# Varying a minibinder against a bacterial addiction module protein

The target is a bacterial addiction module protein.

Target sequence: MEHMEKFQDILEAADRLSLEDKEALIDVLQRRLVDQRREEIAREIEAARREFQSGQCRPMTPDQVMKEIKDVLF

Starting binder sequence: MKSLYEKYAEEFKKDGDEVKAMIGLILASLAAIGMSEEDLETLYEILLEGLEGVPEDEAFYILRKVFKIAVKKAAKAAEKAAKA

The two are predicted to dock like this:
Amino acid sequence: MEHMEKFQDILEAADRLSLEDKEALIDVLQRRLVDQRREEIAREIEAARREFQSGQCRPMTPDQVMKEIKDVLF
Amino acid sequence: MKSLYEKYAEEFKKDGDEVKAMIGLILASLAAIGMSEEDLETLYEILLEGLEGVPEDEAFYILRKVFKIAVKKAAKAAEKAAKA
């Protein structure tokens, strides 16, 4: 069974990369994080959609949503 | 931050589309609490795509849910930045 590497071990291995490989790794990770963020938002939308379509949710008026947004700012 | 809020609110005001206006308000609110422009652009793109053709009442429900999740993420990021 393969053991997971600790974060510190990953950092040390990355530090041994050439400058060029470090730059490439950063670019790959940034792209993957963007993709992961997009997938998370899409899943949140789909989950909310299923909740609404199931008929188990309470309708929201635009004024109610606006109030929740304003409560966050103030 | 105020300019982003004004930009989105003004742009969608012309259409009379309440869903698009709500998207704009949400993005401006998230910008005000520290969400990066890159994350805001990503969220905007996915919301426009995911809400295409969705009835307004369903869209408002989705926007509320997504907003609440995004607020938690943005507040957490701002808290980490303040500690640094």
């Amino acid at each position: 069974m393969e053991h997971m590497e600790k974060f510190q071990d990953i950092l040390e291995a990355a530090d041994r990369l050439s400058l060029e490989d470090k730059e490439a790794l950063i670019d790959v990770l940034q792209r993957r994080l963007v993709d992961q963020r997009r997938e998370e938002i899409a899943r949140e939308i789909e989950a909310a959609r299923r909740e609404f379509q199931s008929g188990q949710c309470r309708p929201m008026t635009p004024d109610q949503v606006m109030k929740e947004i304003k409560d966050v700012l103030f | 931050m105020k300019s982003l809020y004004e930009k989105y609110a003004e742009e969608f005001k012309k259409d009379g589309d309440e869903v698009k206006a709500m998207i704009g308000l949400i993005l401006a609110s998230l910008a005000a609490i520290g969400m990066s422009e890159e994350d805001l652009e990503t969220l905007y793109e996915i919301l426009l795509e995911g809400l295409e053709g969705v009835p307004e009442d369903e869209a408002f429900y989705i926007l509320r849910k997504v907003f609440k999740i995004a607020v938690k993420k943005a507040a957490k990021a701002a808290e980490k930045a303040a500690k640094a």

All structures and binding effects described here are computed, so however plausible they look, they are predictions rather than measurements.

## Glutamate 58 to serine, lysine 65 to methionine, lysine 73 to arginine

With these substitutions, the binder is predicted to bind far worse than the starting design, which remains the current lead. Originally, binder Glu58 forms a salt bridge with target Arg49, Lys65 with target Glu51, and Lys73 with target Glu40 and Glu44. Serine and methionine cannot supply those charges, which may explain the loss, but the variant has no reliable pose to inspect.

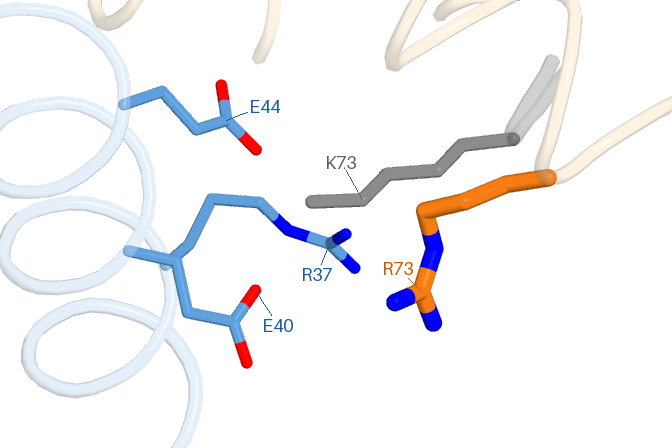
Lysine 73 to arginine, overlaid on the earlier pose near target Arg37, Glu40 and Glu44, with the old side chain gray, the new one orange and the target blue. Throughout, dashed lines are the polar contacts of just the one model drawn; the description keeps to bonds found in a majority of the models.

## Isoleucine 46 to threonine, aspartate 57 to glutamate

This variant ranks higher and becomes the current lead. In the binder's third helix, the smaller Thr46 still rests on target Ile41 but lets go of Arg38, while binder Thr42 picks up target Arg37. In the fourth helix, Glu57 only grazes target Phe52, which the aspartate lay against. These contacts do not readily explain the gain.

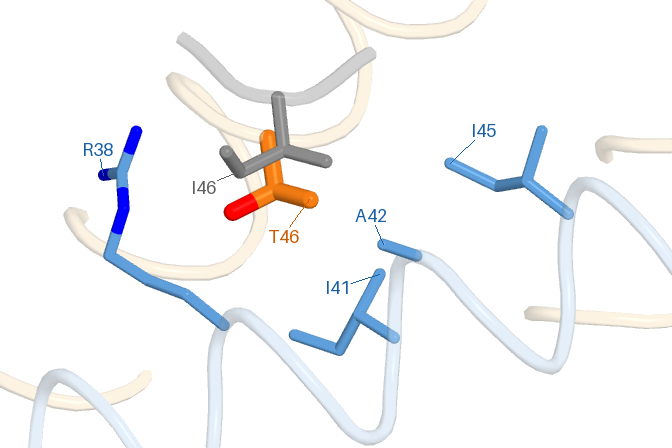
Isoleucine 46 to threonine, with target Arg38, Ile41, Ala42 and Ile45.

## Serine 29 to isoleucine, leucine 47 to phenylalanine

Predicted affinity is much lower, and both substitutions are dropped. In the current lead, Ser29 of the second helix hydrogen-bonds to the backbone of target Ile69, and Leu47 sits against target Ile45. Isoleucine has no hydroxyl and both replacements are bulkier, so crowding is plausible, though no dependable structure confirms it.

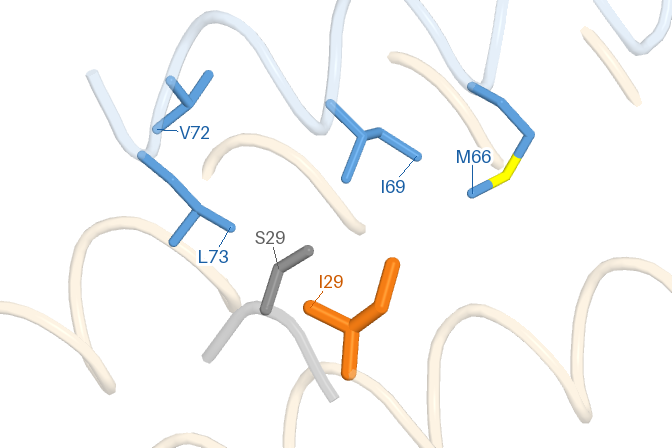
Serine 29 to isoleucine, with target Met66, Ile69, Val72 and Leu73.

## Glutamate 57 to aspartate, arginine 64 to tryptophan, valine 66 to tryptophan

The variant is far inferior by the score and is set aside. Binder Asp57 regains target Phe52. Trp64 retains the arginine's packing but trades its salt bridge to target Glu68 for a hydrogen bond. Trp66 reaches target Ile41 and Glu44, yet binder Leu47 loses target Ile45, suggesting that the large rings disturb the surrounding fit.

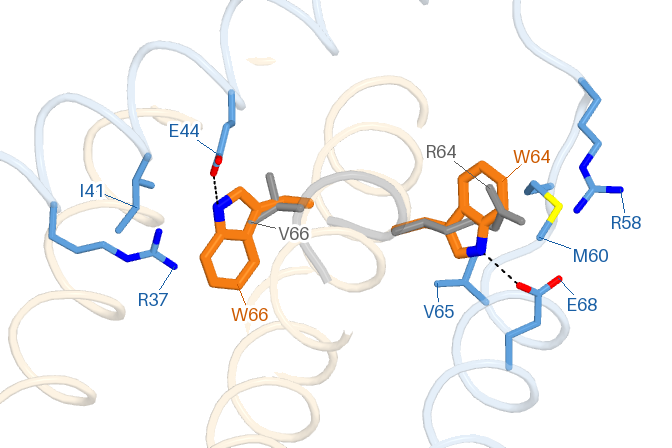
Arginine 64 and valine 66 to tryptophan, with target residues including Ile41, Glu44 and Glu68.

## Leucine 47 to tyrosine, glutamate 49 to arginine, phenylalanine 67 to isoleucine

A much weaker binder is expected, so the current lead stands. Without a trustworthy pose, only the old contacts offer clues. Binder Glu49 pairs with target Arg38, which an arginine would tend to repel. Phe67 covers target Ile69 and Val72 with a ring that isoleucine lacks, and position 47 again grows beside target Ile45.

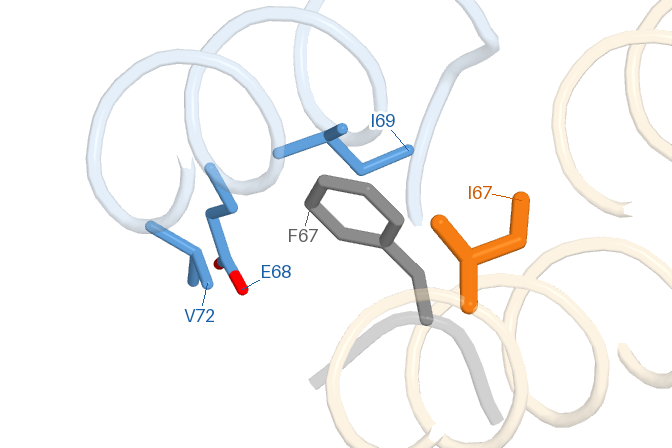
Phenylalanine 67 to isoleucine, with target Glu68, Ile69 and Val72.

## Alanine 28 to leucine, alanine 32 to phenylalanine, glutamate 58 to tryptophan

This combination ranks far lower and is not kept. Both binder alanines only brush target Leu73, so larger hydrophobic groups might have filled space there, but the variant cannot be placed with confidence. Tryptophan also removes the charge with which Glu58 holds target Arg49, a possible cost that cannot be separated from the added bulk.

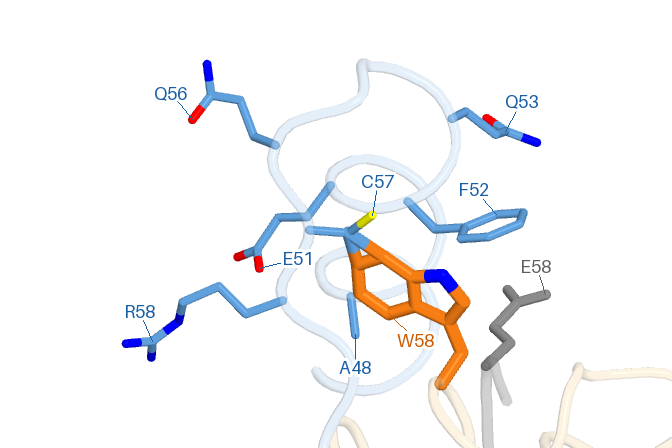
Glutamate 58 to tryptophan, with target residues including Glu51, Phe52 and Gln53.

## Glutamate 58 to histidine, tyrosine 61 to asparagine

The pair is predicted to bind far worse and is discarded. In the current lead, Tyr61 lies across target Ala48, Glu51, Phe52 and Cys57, while Glu58 adds a hydrogen bond to target Gln53 to its salt bridge. Asparagine offers less surface and histidine no negative charge. The new pose is too uncertain to show which matters.

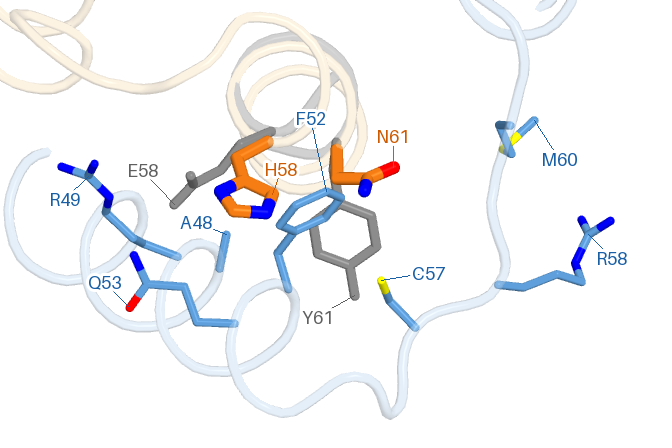
Tyrosine 61 to asparagine and glutamate 58 to histidine, overlaid on the earlier pose near target Ala48, Arg49, Phe52 and Gln53.

## Methionine 22 to glutamine, lysine 65 to arginine

Here predicted affinity is lower, leaving the current lead unchanged. Binder Arg65 preserves the salt bridge to target Glu51. In the second helix, Met22 covers target Pro62, Val65, Met66 and Ile69, whereas Gln22 loses Val65 and Ile69. A polar amide probably suits this hydrophobic patch poorly, although it is not tested alone.

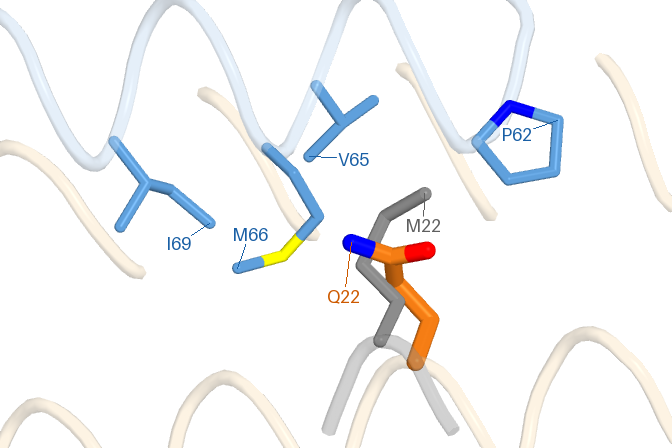
Methionine 22 to glutamine, with target Pro62, Val65, Met66 and Ile69.

## Phenylalanine 60 to lysine, lysine 65 to asparagine

By the score, this variant is greatly inferior, and it goes no further. Binder Phe60 loses the ring that rests on target Pro62, and position 65 loses the charge that pairs with target Glu51. Either could be responsible, as no convincing complex emerges.

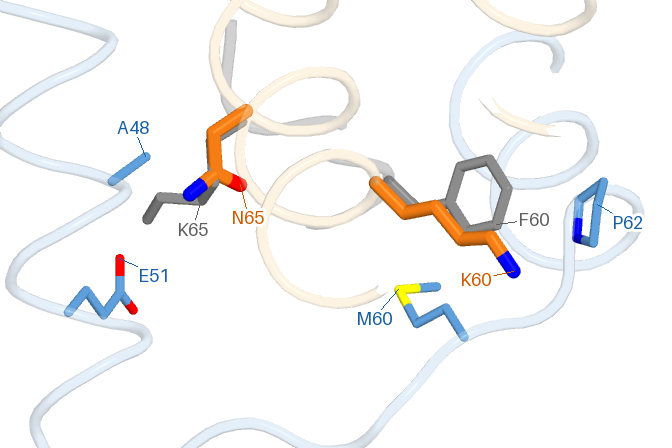
Lysine 65 to asparagine and phenylalanine 60 to lysine, with target Ala48, Glu51, Met60 and Pro62.

## Phenylalanine 60 to tyrosine, alanine 70 to glutamate

The variant is expected to be a stronger binder and takes over as the current lead. Tyr60 keeps a ring on target Pro62. Glu70, replacing an alanine with no steady contact, lands near the like-charged target Glu44, hardly an obvious benefit. The gain may arise elsewhere: binder Glu6 now meets target Leu73, Glu18 meets target Met66, and Lys13 forms a salt bridge with target Asp63.

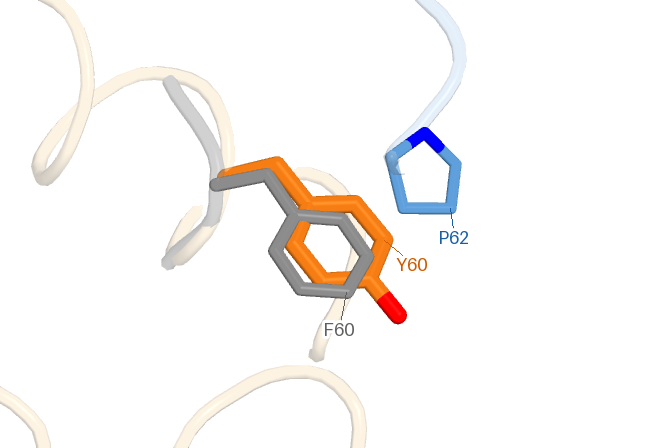
Phenylalanine 60 to tyrosine, with target Pro62.

## Leucine 25 to isoleucine, serine 29 to threonine, tyrosine 61 to serine

Predicted affinity is about the same, so the current lead is retained. Binder Ile25 keeps target Met66 and Lys70. Thr29 gives up the backbone hydrogen bond but nestles against target Ile69, Val72 and Leu73. Ser61 retains only target Phe52, while binder Lys65 spreads onto target Glu51 and Cys57, perhaps compensating. The tyrosine thus appears dispensable in this setting.

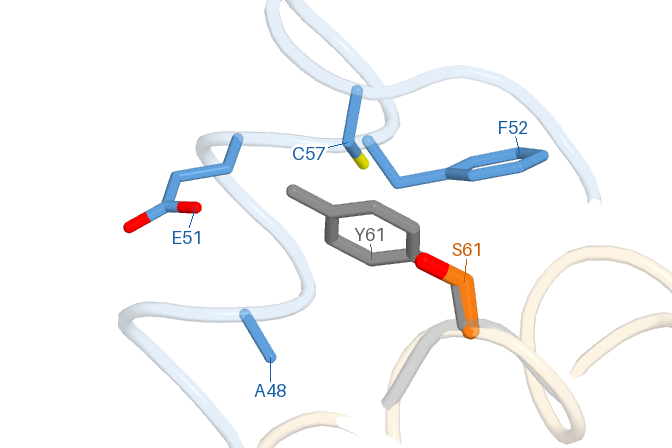
Tyrosine 61 to serine, with target Ala48, Glu51, Phe52 and Cys57.

## Methionine 22 to isoleucine, isoleucine 62 to valine, lysine 73 to arginine

This set is superior by the score and is carried forward as the current lead. Ile22 stays hydrophobic against target Pro62, Val65 and Met66, with binder Leu25 taking over target Ile69. Val62 keeps target Ile45, Ala48 and Arg49, and binder Val54 and Glu58 now pack against that arginine, possibly reflecting a closer fit. Arg73 leaves target Glu40 and Glu44 for the like-charged Arg37, which does not explain the improvement.

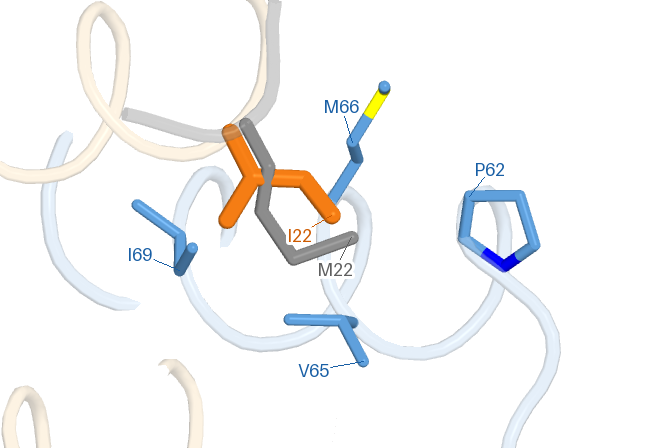
Methionine 22 to isoleucine, with target Pro62, Val65, Met66 and Ile69.

## Methionine 1 to proline, aspartate 39 to serine, leucine 43 to valine

The resulting binder is predicted to bind better and becomes the current lead. Position 1 makes no lasting target contact before or after. Ser39 replaces a salt bridge to target Arg37 with a hydrogen bond and packing. Val43 keeps target Ile41 and adds Arg37, which binder Met35 also reaches. Smaller side chains may let the third helix settle around this arginine.

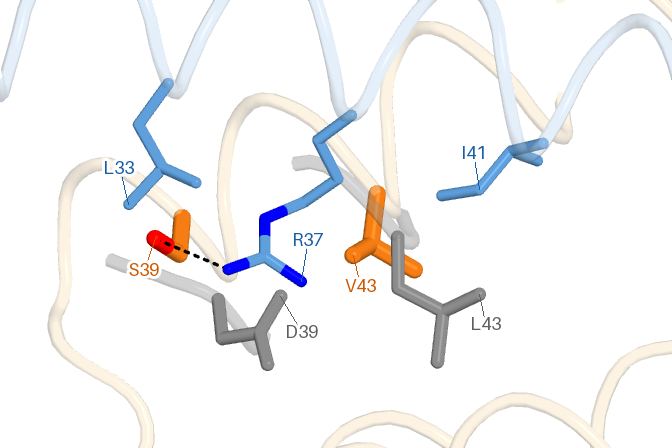
Aspartate 39 to serine and leucine 43 to valine, with target Leu33, Arg37 and Ile41.

## Methionine 35 to glutamate, glycine 50 to alanine, valine 66 to isoleucine

This variant ranks lower and is not adopted. Binder Ala50 gains contact with target Ile45, and Ile66 keeps the valine's partners, target Glu44 and Ile45. However, Glu35 in the binder's loop loses target Arg37 despite its complementary charge, and Ser39 stops packing there too. Loosening around that arginine may outweigh the added bulk elsewhere.

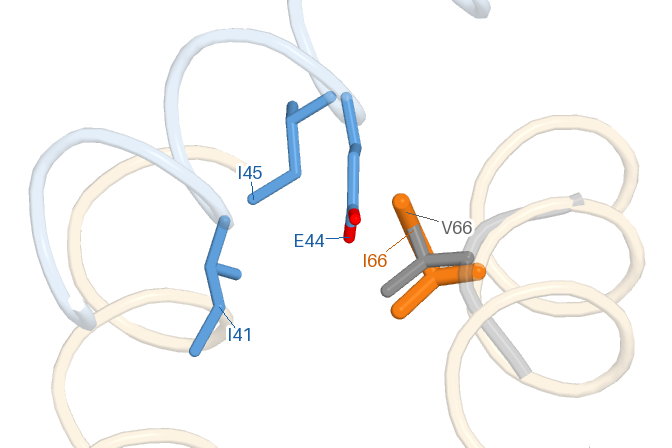
Valine 66 to isoleucine, with target Ile41, Glu44 and Ile45.

## Glutamate 57 to lysine, glutamate 58 to aspartate, isoleucine 69 to phenylalanine

A weaker binder is expected, and the current lead holds. Binder Lys57 leans on target Phe52, and Phe69 extends from target Glu44 to Glu40. Asp58 keeps its charge and touches Phe52, but loses the links to target Arg49 and Gln53. Being shorter than glutamate, it probably cannot reach them.

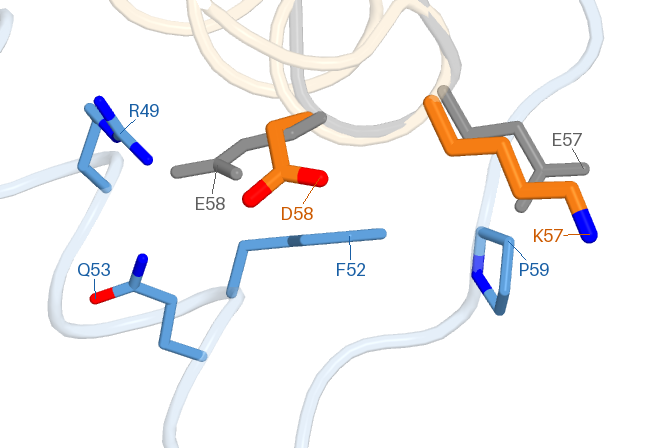
Glutamate 58 to aspartate and glutamate 57 to lysine, with target Arg49, Phe52, Gln53 and Pro59.

## Glutamate 45 to glutamine, tyrosine 61 to leucine, arginine 73 to valine

The variant is inferior by the score, so none of these stays. Binder Gln45 loses the salt bridge to target Arg38. Val73 loses those to target Glu40 and Glu44, which Arg73 has regained in the current lead. Leu61 touches target Phe52 and Met60 without hydrogen-bonding to Glu51. Since serine was tolerated at 61, the missing charges are the likelier cause.

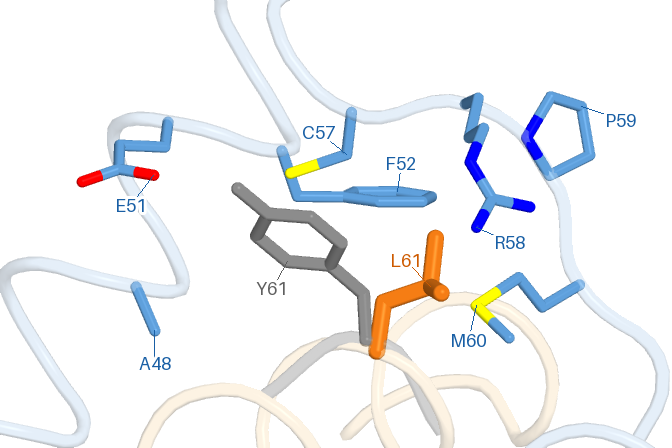
Tyrosine 61 to leucine, with target residues including Glu51, Phe52 and Met60.

## Glutamate 6 to lysine, leucine 47 to valine, glutamate 58 to phenylalanine

Predicted affinity is far lower, and the variant is rejected. Lys6 in the binder's first helix leaves target Leu73, and Val47 scarcely reaches target Ile45. Phe58 finds target Phe52, Cys57 and Pro59 but abandons Arg49 and Gln53. Binder Lys13 also loses target Asp63. The new aromatic packing apparently cannot offset these losses.

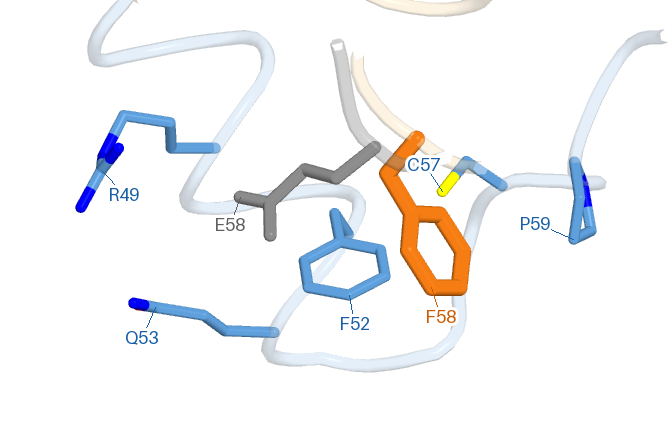
Glutamate 58 to phenylalanine, with target Arg49, Phe52, Gln53, Cys57 and Pro59.

## Glutamate 18 to phenylalanine, alanine 28 to threonine, leucine 47 to arginine

These substitutions rank much lower and are left behind. Binder Phe18 keeps target Pro62 and Met66 while removing a like charge near Asp63, and Thr28 still only skims target Leu73. Arg47 is the more likely problem, bringing charge beside the hydrophobic target Ile41 and Ile45 while hardly contacting either.

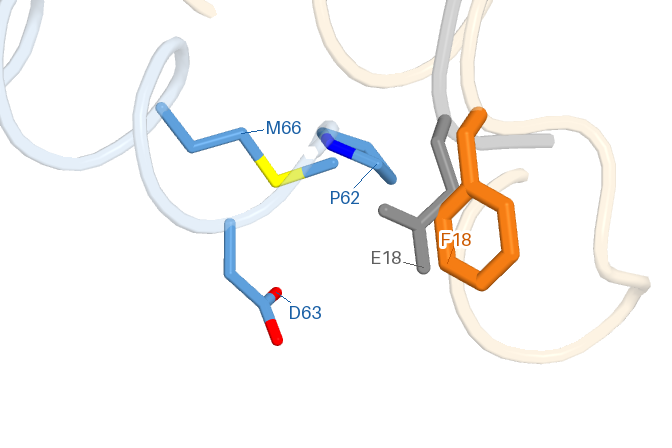
Glutamate 18 to phenylalanine, with target Pro62, Asp63 and Met66.

## Glutamate 6 to valine, valine 54 to aspartate

This pair is predicted to bind about equally well, and the current lead stays. Binder Val6 largely withdraws from target Leu73, which binder Lys2 takes up. Asp54, in a loop, exchanges packing against target Arg49 for a salt bridge. These trades may simply balance.

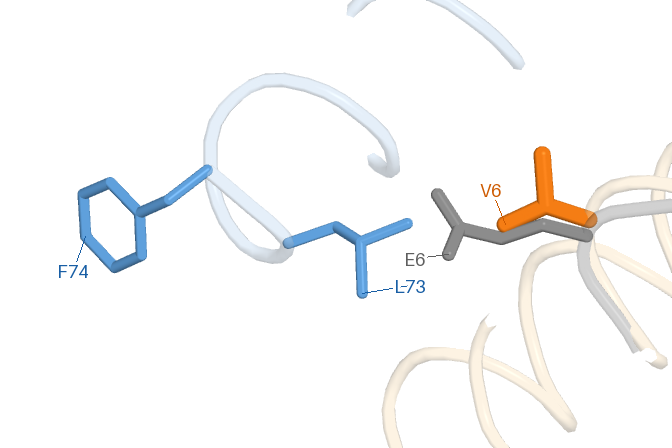
Glutamate 6 to valine, with target Leu73 and Phe74.

## The final design

The best design overall is the current lead, which ranks far higher than the start and has a confidently predicted interface. It carries Pro1, Ile22, Ser39, Val43, Thr46, Glu57, Tyr60, Val62, Glu70 and Arg73.

Final sequence: PKSLYEKYAEEFKKDGDEVKAIIGLILASLAAIGMSEESLETVYETLLEGLEGVPEEEAYYVLRKVFKIEVKRAAKAAEKAAKA

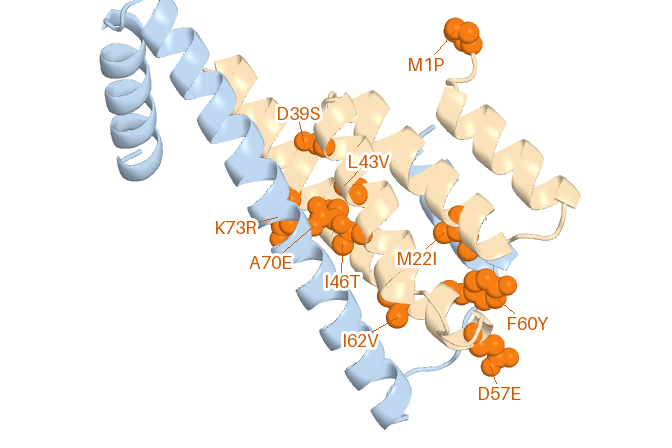
The final complex, with the target pale blue, the binder pale orange and the substituted side chains as orange spheres.

## What this target wants from a binder

Because substitutions came in groups, these preferences are inferences. The predictions favor hydrophobic binder residues at 22, 25, 26 and 67, covering target Pro62, Val65, Met66, Ile69 and Val72, with an aromatic ring at 60. Along target Arg37, Ile41 and Ile45, they favor binder Met35, compact Ser39, Val43, Thr46, Val62 and Val66, and Leu47.

They also favor complementary charges: binder Glu58 for target Arg49, Glu45 and Glu49 for target Arg38, Arg64 for target Glu68, Lys65 for target Glu51, and a basic residue at 73 for target Glu40 and Glu44. Binder Tyr61 makes broad contact but seems replaceable.

Above all, the predictions argue against replacing binder Glu58 or Leu47, since every variant that does so ranks lower. They also discourage a polar residue at 22, removing salt-bridging charges at 45, 64, 65 or 73, and adding bulky rings merely to gain contact.